Researcher: The target is a bacterial DUF3630 family protein: MKPSNRLEIDTLDNEWRDKDSVMLHACFQILKDCVNKERLLDGYTDWESDEKHRNAKAEIEFLYHWWISYSKPAEADFDNYELENEMLVRLINVRWALWT

The starting antibody Fv is: VH: EVQLVQSGAEVKKPGASVKVSCKASGYTFTLYFIHWVRQAPGQGLEWIGGILPDPVFTVYRRKFQGRVTMTADTSTSTVYMELSSLRSEDTAVYYCARLRLYALLDVWGQGTLVTVSS VL: DVQVTQSPSSLSASVGDRVTITCRSSQSVSDITGVNYFSWYLHKPGKAPQLLIYEASTRASGVPDRFSGSGSGTDFTLTISSLQPEDFATYYCMQYGDGVYTFGQGTKVEIK

The two are predicted to dock like this:
């Protein structure tokens, strides 16, 4: 079942945040919804069809795991703006595969 | 075949440090977290922390912060877990394991016994 | 921090028995996407732990049908429908809903 295009961000509360933070969380929520709700990695795409698709699957898994670990650490103090930017760029480079 | 092969058993004195290695093969090393879990004699499983090899990102259980350091060598596809200021209660079998989607640790190393005794 | 309470701590059973193990987390391990970040492991002395169930209810590759998992949110159950000789082991639940791993205390299943 495909979700609506309305985005809910589960890693932010309802308080005001600076938009660089909101942008990070929103972008990775889209990835998380693709993997979890739309089952991107278990769907119609033949991820084994060629090297490009195999690499994209691995990259999507990587970004997904990073976000799950990074966004809600029990042991707070993981802020790293440079790392966040690197991961956002990697998400942009794989966004061509975020369709079902 | 995906494999994690750990270094051999260690015997250490209290106050020393130990560095356990975990060599990965059969998959793209840099794209997956490796986590460390230990089991002390007569005890359950206890998570220590994890590392994403490149770019390096580590997460440590609060109990171990300040005593544990995890590193990775991408040229040898090996992660290391170093535990310092060893105490007798650190005697345990230490396992590395690969994280896969949906919180599963799908491949485990064979375990490394670390014994801390005077 | 999310705490996980597993029960019972041990049990005795015979081959063929149905075995039920429960875990309760102090906070929901589900998110708005519906995924339960919750798994079950089997551990025998001298061997590495073995994944049995992930996403609360999905069997890992090669795991027999007699193992099933259920539950969501905070309450989770592992069921072994007909215990076999190789199933005598210690079972652990584990949550990853907060980006760190929290294991239950373990349930040792012994021969009666």
């Amino acid at each position: 079942m495909k979700p609506s295009n309305r985005l809910e961000i589960d890693t932010l509360d309802n308080e005001w945040r600076d938009k660089d933070s909101v942008m990070l969380h929103a972008c990775f929520q889209i990835l998380k919804d693709c993997v979890n709700k739309e089952r991107l990695l278990d769907g119609y795409t033949d991820w084994e069809s060629d090297e490009k698709h195999r690499n994209a699957k691995a990259e999507i898994e990587f970004l997904y795991h990073w976000w799950i670990s990074y966004s809600k650490p029990a042991e707070a103090d993981f802020d790293n703006y440079e790392l966040e930017n690197e991961m956002l760029v990697r998400l942009i480079n794989v966004r061509w595969a975020l369709w079902t | 075949e995906v494999q994690l092969v750990q270094s051999g058993a260690e015997v250490k004195k209290p106050g020393a440090s130990v560095k356990v290695s975990c060599k990965a093969s059969g998959y793209t090393f840099t794209l997956y977290f490796i986590h460390w879990v230990r089991q002390a004699p007569g005890q359950g499983l206890e998570w220590i922390g994890g590392i994403l090899p490149d770019p390096v990102f580590t997460v440590y259980r609060r109990k171990f912060q300040g005593r544990v350091t995890m590193t990775a060598d991408t040229s040898t596809s090996t992660v290391y877990m170093e535990l310092s200021s060893l105490r007798s209660e650190d005697t345990a079998v230490y396992y590395c394991a690969r994280l896969r989607l949906y919180a599963l640790l799908d491949v485990w190393g064979q375990g490394t016994l670390v014994t801390v005794s005077s | 921090d999310v705490q996980v309470t597993q029960s019972p701590s041990s049990l005795s059973a015979s081959v063929g028995d149905r075995v039920t193990i429960t875990c309760r987390s102090s906070q929901s391990v589900s998110d708005i996407t519906g995924v339960n970040y919750f798994s079950w492991y089997l551990h025998k002395p001298g061997k590495a732990p073995q994944l049995l169930i992930y996403e609360a209810s999905t069997r890992a590759s090669g795991v027999p049908d007699r193992f099933s998992g259920s539950g969501s949110g905070t309450d989770f159950t592992l069921t072994i429908s007909s215990l076999q000789p190789e199933d005598f082991a210690t079972y652990y639940c584990m949550q990853y809903g907060d980006g760190v791993y929290t294991f239950g205390q373990g349930t040792k299943v012994e021969i009666k």

Modeller: All structures and outcomes here are model predictions, not experimental measurements.

Researcher: Numbering sequentially along the heavy (HC) and light (LC) chains, what does HC R100K do?

Modeller: It is predicted to be deleterious. In CDR-H3, Arg100 forms a salt bridge with target Glu61 and a backbone hydrogen bond to His65. Lysine keeps the charge but may lack the reach and geometry of arginine's guanidinium group. The model cannot place this candidate reliably, so that remains an inference.

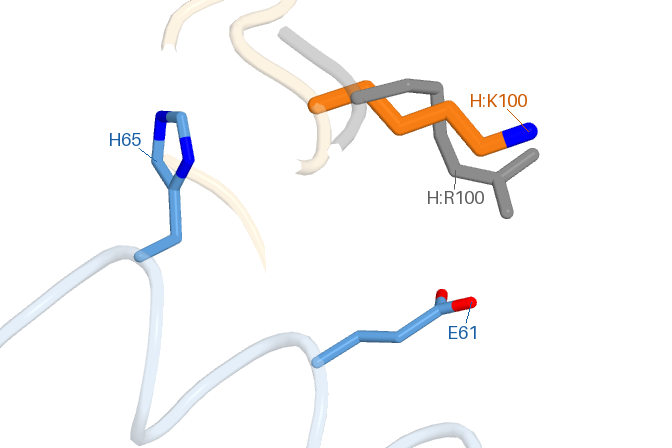
HC R100K is shown with target Glu61 and His65, with the old side chain gray, the new one orange and target residues blue. The close-ups each come from a single predicted structure, whose polar contacts are dashed; the text follows the consensus of the predictions, so the two can differ.

Researcher: What about its neighbour, HC L101S?

Modeller: Predicted affinity is far lower. Leu101 rests against target Val35, Leu41, Tyr64 and His65, a largely hydrophobic patch. Serine's position is uncertain, but it is probably too small and polar to cover that surface.

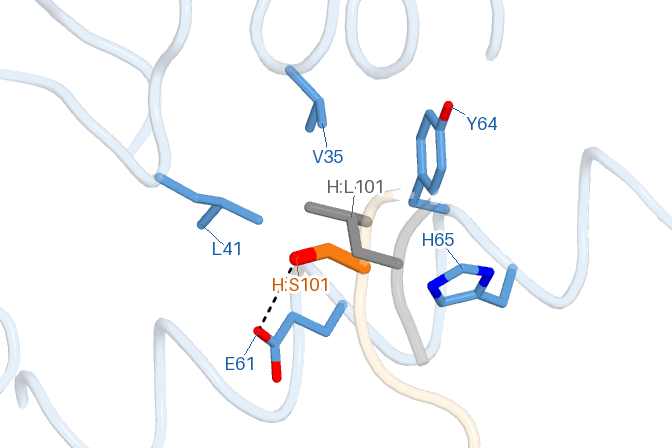
HC L101S is shown with target Val35, Leu41, Glu61, Tyr64 and His65.

Researcher: And LC Y37H, in CDR-L1?

Modeller: Predicted binding is sharply reduced. Tyr37 hydrogen-bonds to target Asn36, and the shorter histidine may not span that distance. There is no dependable structure of the mutant to check this against.

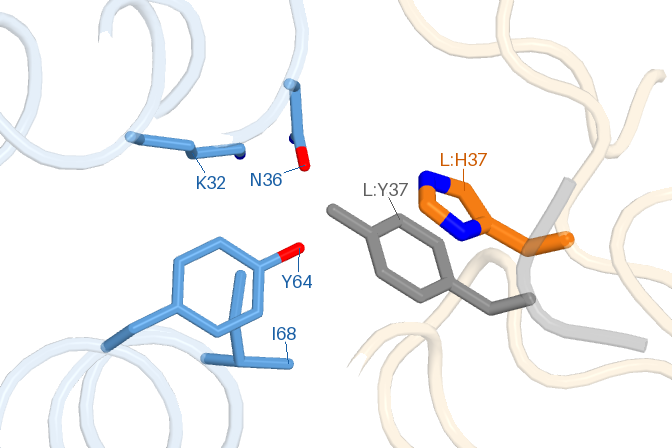
LC Y37H appears beside target Lys32, Asn36, Tyr64 and Ile68.

Researcher: How does HC L99Y fare?

Modeller: This candidate is less likely to bind, by the model. Leu99 in CDR-H3 lies against target His65. A bulky aromatic ring could crowd that contact, although the new arrangement is unresolved.

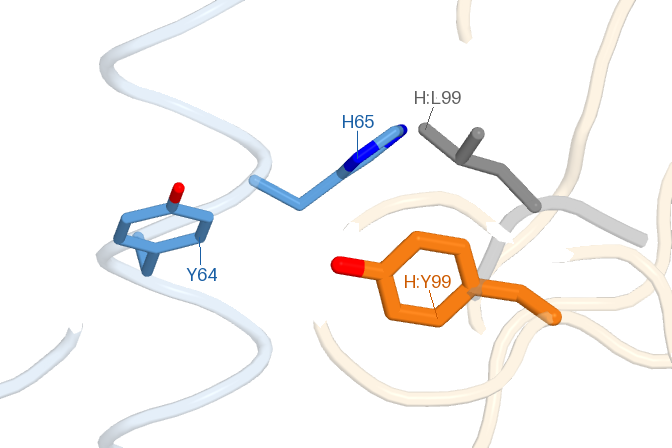
HC L99Y is drawn with target Tyr64 and His65.

Researcher: What happens with LC I32Y?

Modeller: The mutation is predicted to be damaging, so the starting design remains the current lead. Ile32 in CDR-L1 touches target Glu8 and Asp10. The model gives no trustworthy placement for tyrosine, whose ring may be too large beside this acidic pair.

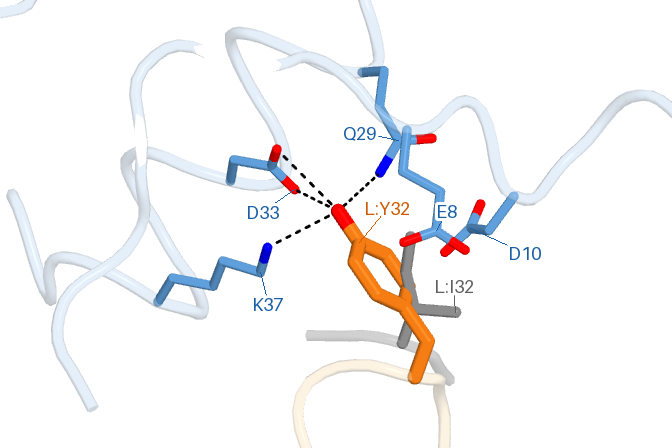
LC I32Y is shown with target Glu8, Asp10, Gln29, Asp33 and Lys37.

Researcher: And LC I32S, at the same position?

Modeller: Predicted binding is improved, and this candidate becomes the current lead. Serine gives up isoleucine's contact with target Glu8 but stays against Asp10, hydrogen-bonding to it through both side chain and backbone. A small hydroxyl donor plausibly suits a carboxylate better than either a hydrocarbon or tyrosine's hydroxyl on a large ring.

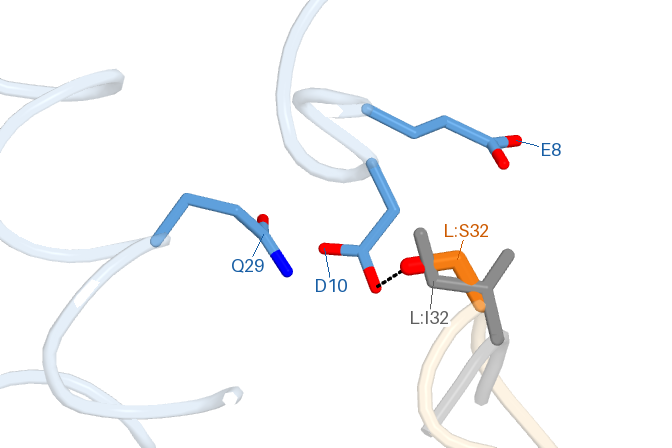
LC I32S is shown with target Glu8, Asp10 and Gln29.

Researcher: What does LC V100I do in CDR-L3?

Modeller: It is predicted to be neutral and is not kept. Valine and isoleucine both lean on target Glu75, and the extra carbon finds no new partner.

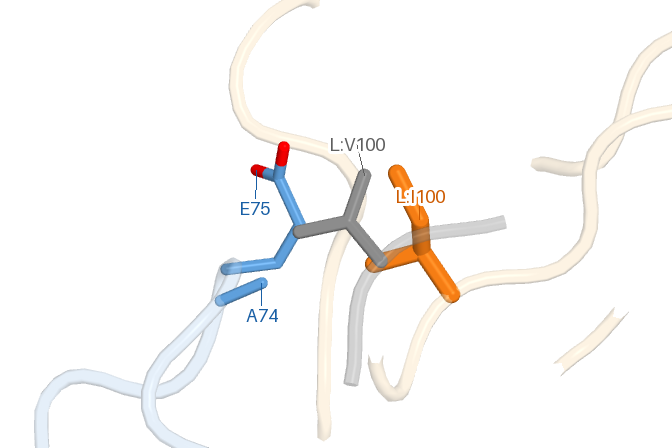
LC V100I appears beside target Ala74 and Glu75.

Researcher: How about HC A103M, in CDR-H3?

Modeller: Predicted affinity is higher, so it joins LC I32S in the current lead. Alanine has no consistent target contact, whereas methionine reaches target Ile68, and that hydrophobic packing probably helps.

Other contacts shift too. HC Tyr102 gains a hydrogen bond to target Asp42, and HC Tyr32 settles against Glu61. Meanwhile HC Leu31 leaves target Ala58, and LC Tyr96 loses its hydrogen bond to Ser69.

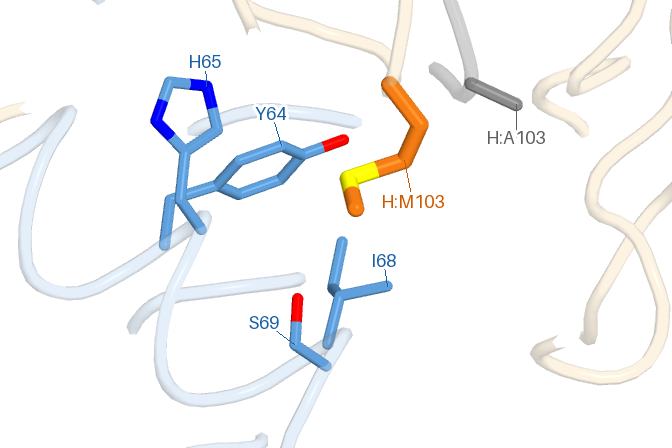
HC A103M is drawn with target Tyr64, His65, Ile68 and Ser69.

Researcher: What is the effect of LC V35T?

Modeller: It is predicted to be strongly deleterious. This CDR-L1 valine sits against target Asn36, which threonine only grazes. Elsewhere, HC Leu31 regains target Ala58, and HC Tyr32 trades packing against Glu61 for a hydrogen bond. Replacing a methyl with a hydroxyl may weaken packing and leave a polar group unsatisfied, but the contacts do not fully explain so large a drop.

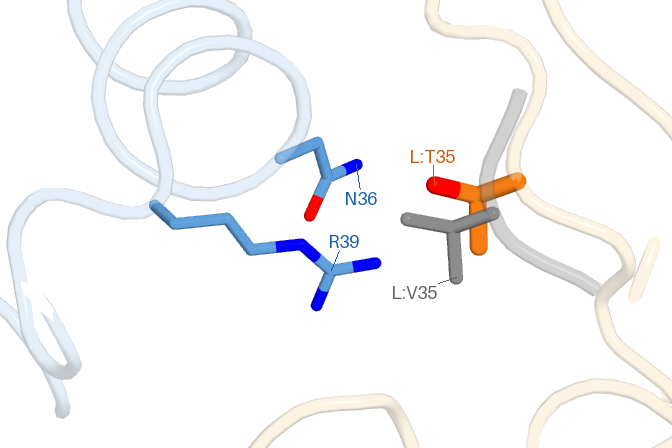
LC V35T is shown with target Asn36 and Arg39.

Researcher: And HC L101I?

Modeller: Predicted binding is essentially unchanged, and leucine stays. Isoleucine preserves the current lead's packing against target Leu41, Glu61 and Tyr64 and its backbone hydrogen bonds to Glu61 and His65, while adding contact with target Val35. Together with the serine result, this suggests that hydrophobic bulk matters more here than branching.

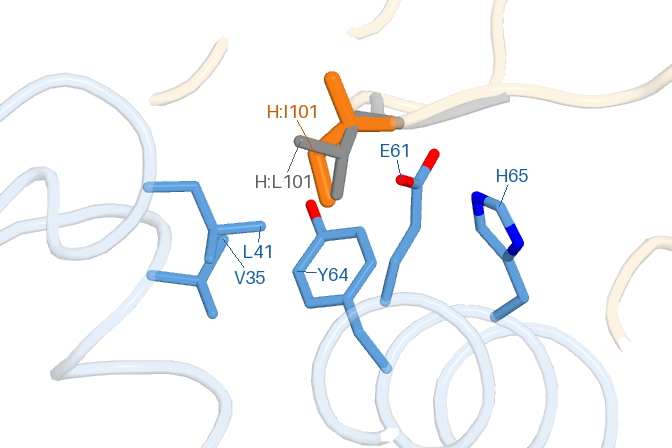
HC L101I appears with target Val35, Leu41, Glu61, Tyr64 and His65.

Researcher: What does HC L99R give?

Modeller: By the model, this candidate is much less likely to bind. Leucine contacts target His65, but no reliable arrangement emerges with arginine. Like tyrosine, it may be too large, and partly burying its charge could add a further cost.

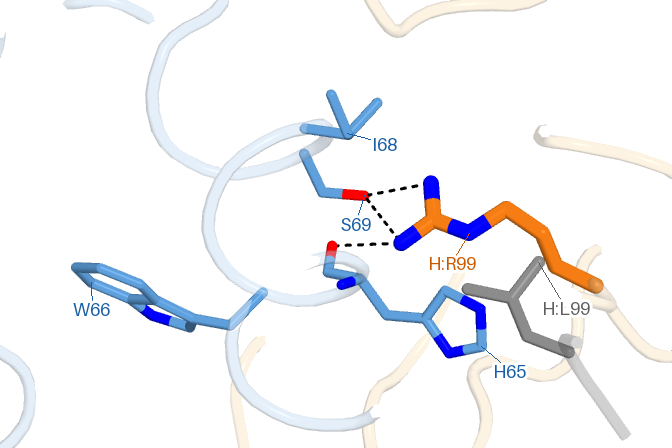
HC L99R is drawn with target His65, Trp66, Ile68 and Ser69.

Researcher: How does HC Y32H fare, in CDR-H1?

Modeller: It is predicted to be tolerated, with no gain, and is not carried forward. Tyrosine lies against target Glu61 and His65, while histidine only brushes them. That packing therefore seems to contribute little.

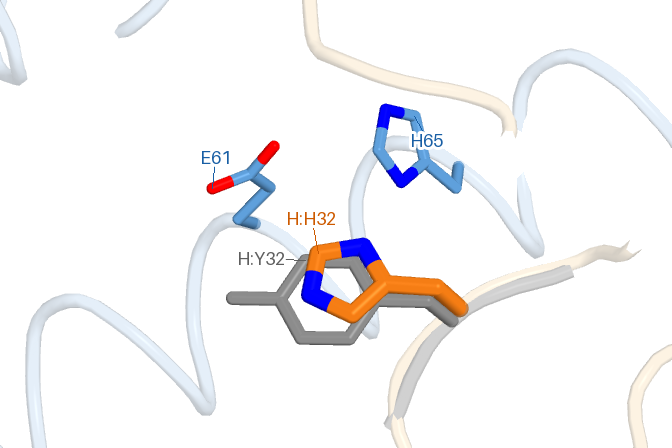
HC Y32H is shown beside target Glu61 and His65.

Researcher: What about HC L52R, in CDR-H2?

Modeller: Predicted affinity is much lower. Leu52 nestles against target Phe62 and Trp66. Arginine can pair with aromatic rings, but here it probably disrupts a close nonpolar fit. Its own contacts cannot be assigned with confidence.

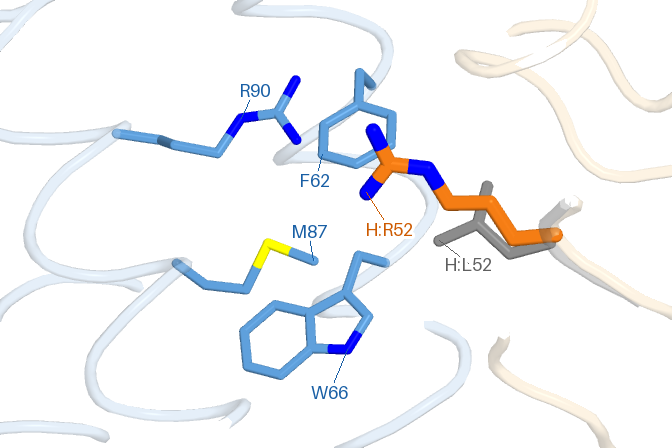
HC L52R, laid onto the earlier design's pose, is shown with target Phe62, Trp66, Met87 and Arg90.

Researcher: And LC G97V, in CDR-L3?

Modeller: This mutation is predicted to be highly advantageous and enters the current lead. Glycine's backbone hydrogen bond to target Lys72 disappears, and valine makes no lasting target contact, so direct interactions do not explain the gain.

Elsewhere, HC Phe33 gains contact with target Trp66, HC Tyr102 hydrogen-bonds to the backbone of target Val35, and LC Tyr37 hydrogen-bonds to target Tyr64. HC Tyr32 loses its packing against target Glu61 and His65, and LC Ser32 loses its backbone bond to Asp10. Valine allows fewer backbone conformations than glycine, so it may steady the loop and adjust how the Fv sits.

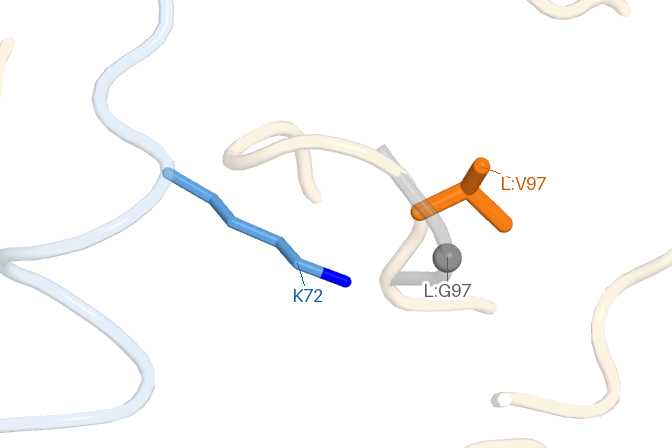
LC G97V is drawn with target Lys72.

Researcher: What happens with HC L31M?

Modeller: Predicted affinity is about the same, so the current lead stands. Leu31 in CDR-H1 touches target Phe62, and methionine also reaches Ala58. That extra contact apparently adds little.

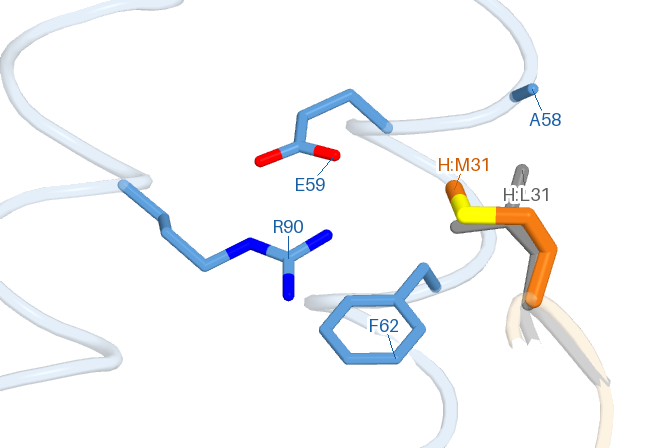
HC L31M appears with target Ala58, Glu59, Phe62 and Arg90.

Researcher: And HC L99I?

Modeller: It is predicted to be neutral, and leucine is retained. Both side chains rest against target His65. Given the tyrosine and arginine results, this position seems to prefer a medium-sized aliphatic residue.

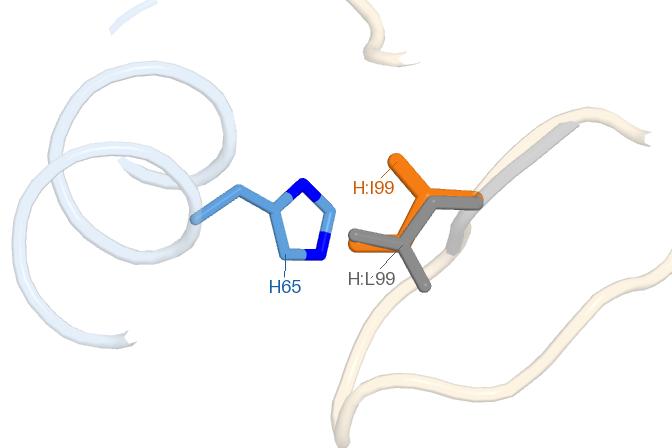
HC L99I is shown beside target His65.

Researcher: Which candidate is best overall?

Modeller: The one carrying HC A103M and LC I32S/G97V. Its predicted binding is greatly improved over the start, and its interface is modelled with confidence. Its sequence is: VH: EVQLVQSGAEVKKPGASVKVSCKASGYTFTLYFIHWVRQAPGQGLEWIGGILPDPVFTVYRRKFQGRVTMTADTSTSTVYMELSSLRSEDTAVYYCARLRLYMLLDVWGQGTLVTVSS VL: DVQVTQSPSSLSASVGDRVTITCRSSQSVSDSTGVNYFSWYLHKPGKAPQLLIYEASTRASGVPDRFSGSGSGTDFTLTISSLQPEDFATYYCMQYVDGVYTFGQGTKVEIK

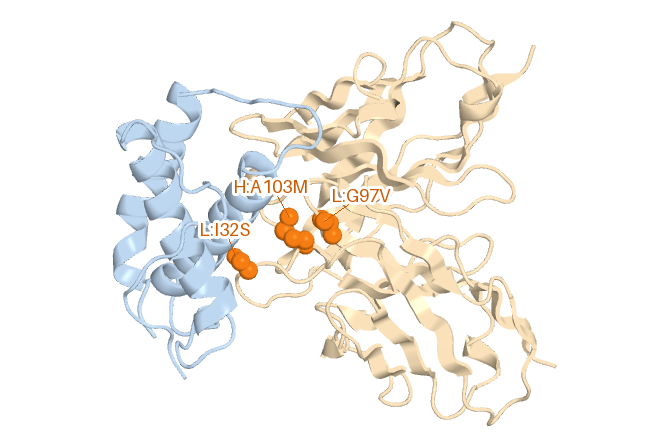
The whole final complex is shown with the target pale blue, the binder pale orange and the side chains that differ from the start as orange spheres.

Researcher: What does this target want from a binder?

Modeller: The predictions favor hydrophobic side chains across its helical face. That means leucine or isoleucine at HC 99 against target His65 and at HC 101 against Tyr64 and the loop residue Leu41, leucine at HC 52 against Phe62 and Trp66, and methionine at HC 103 against Ile68. HC Phe33, Pro55 and Phe57 extend this surface, though no mutation tests them.

Around that core, they favor specific partners for polar residues: HC Arg100 for target Glu61, a small donor such as LC Ser32 for Asp10, and LC Tyr37 and Val35 for Asn36. They also strongly prefer valine to glycine at LC 97, possibly for loop shape. HC 31 and HC 32 each tolerate the one substitution tried.

They argue against arginine at HC 52 or HC 99, tyrosine at HC 99 or LC 32, and small polar replacements for HC Leu101 or LC Val35. Even the seemingly conservative HC R100K and LC Y37H lower predicted affinity, which suggests that reach and geometry matter alongside charge and aromatic character.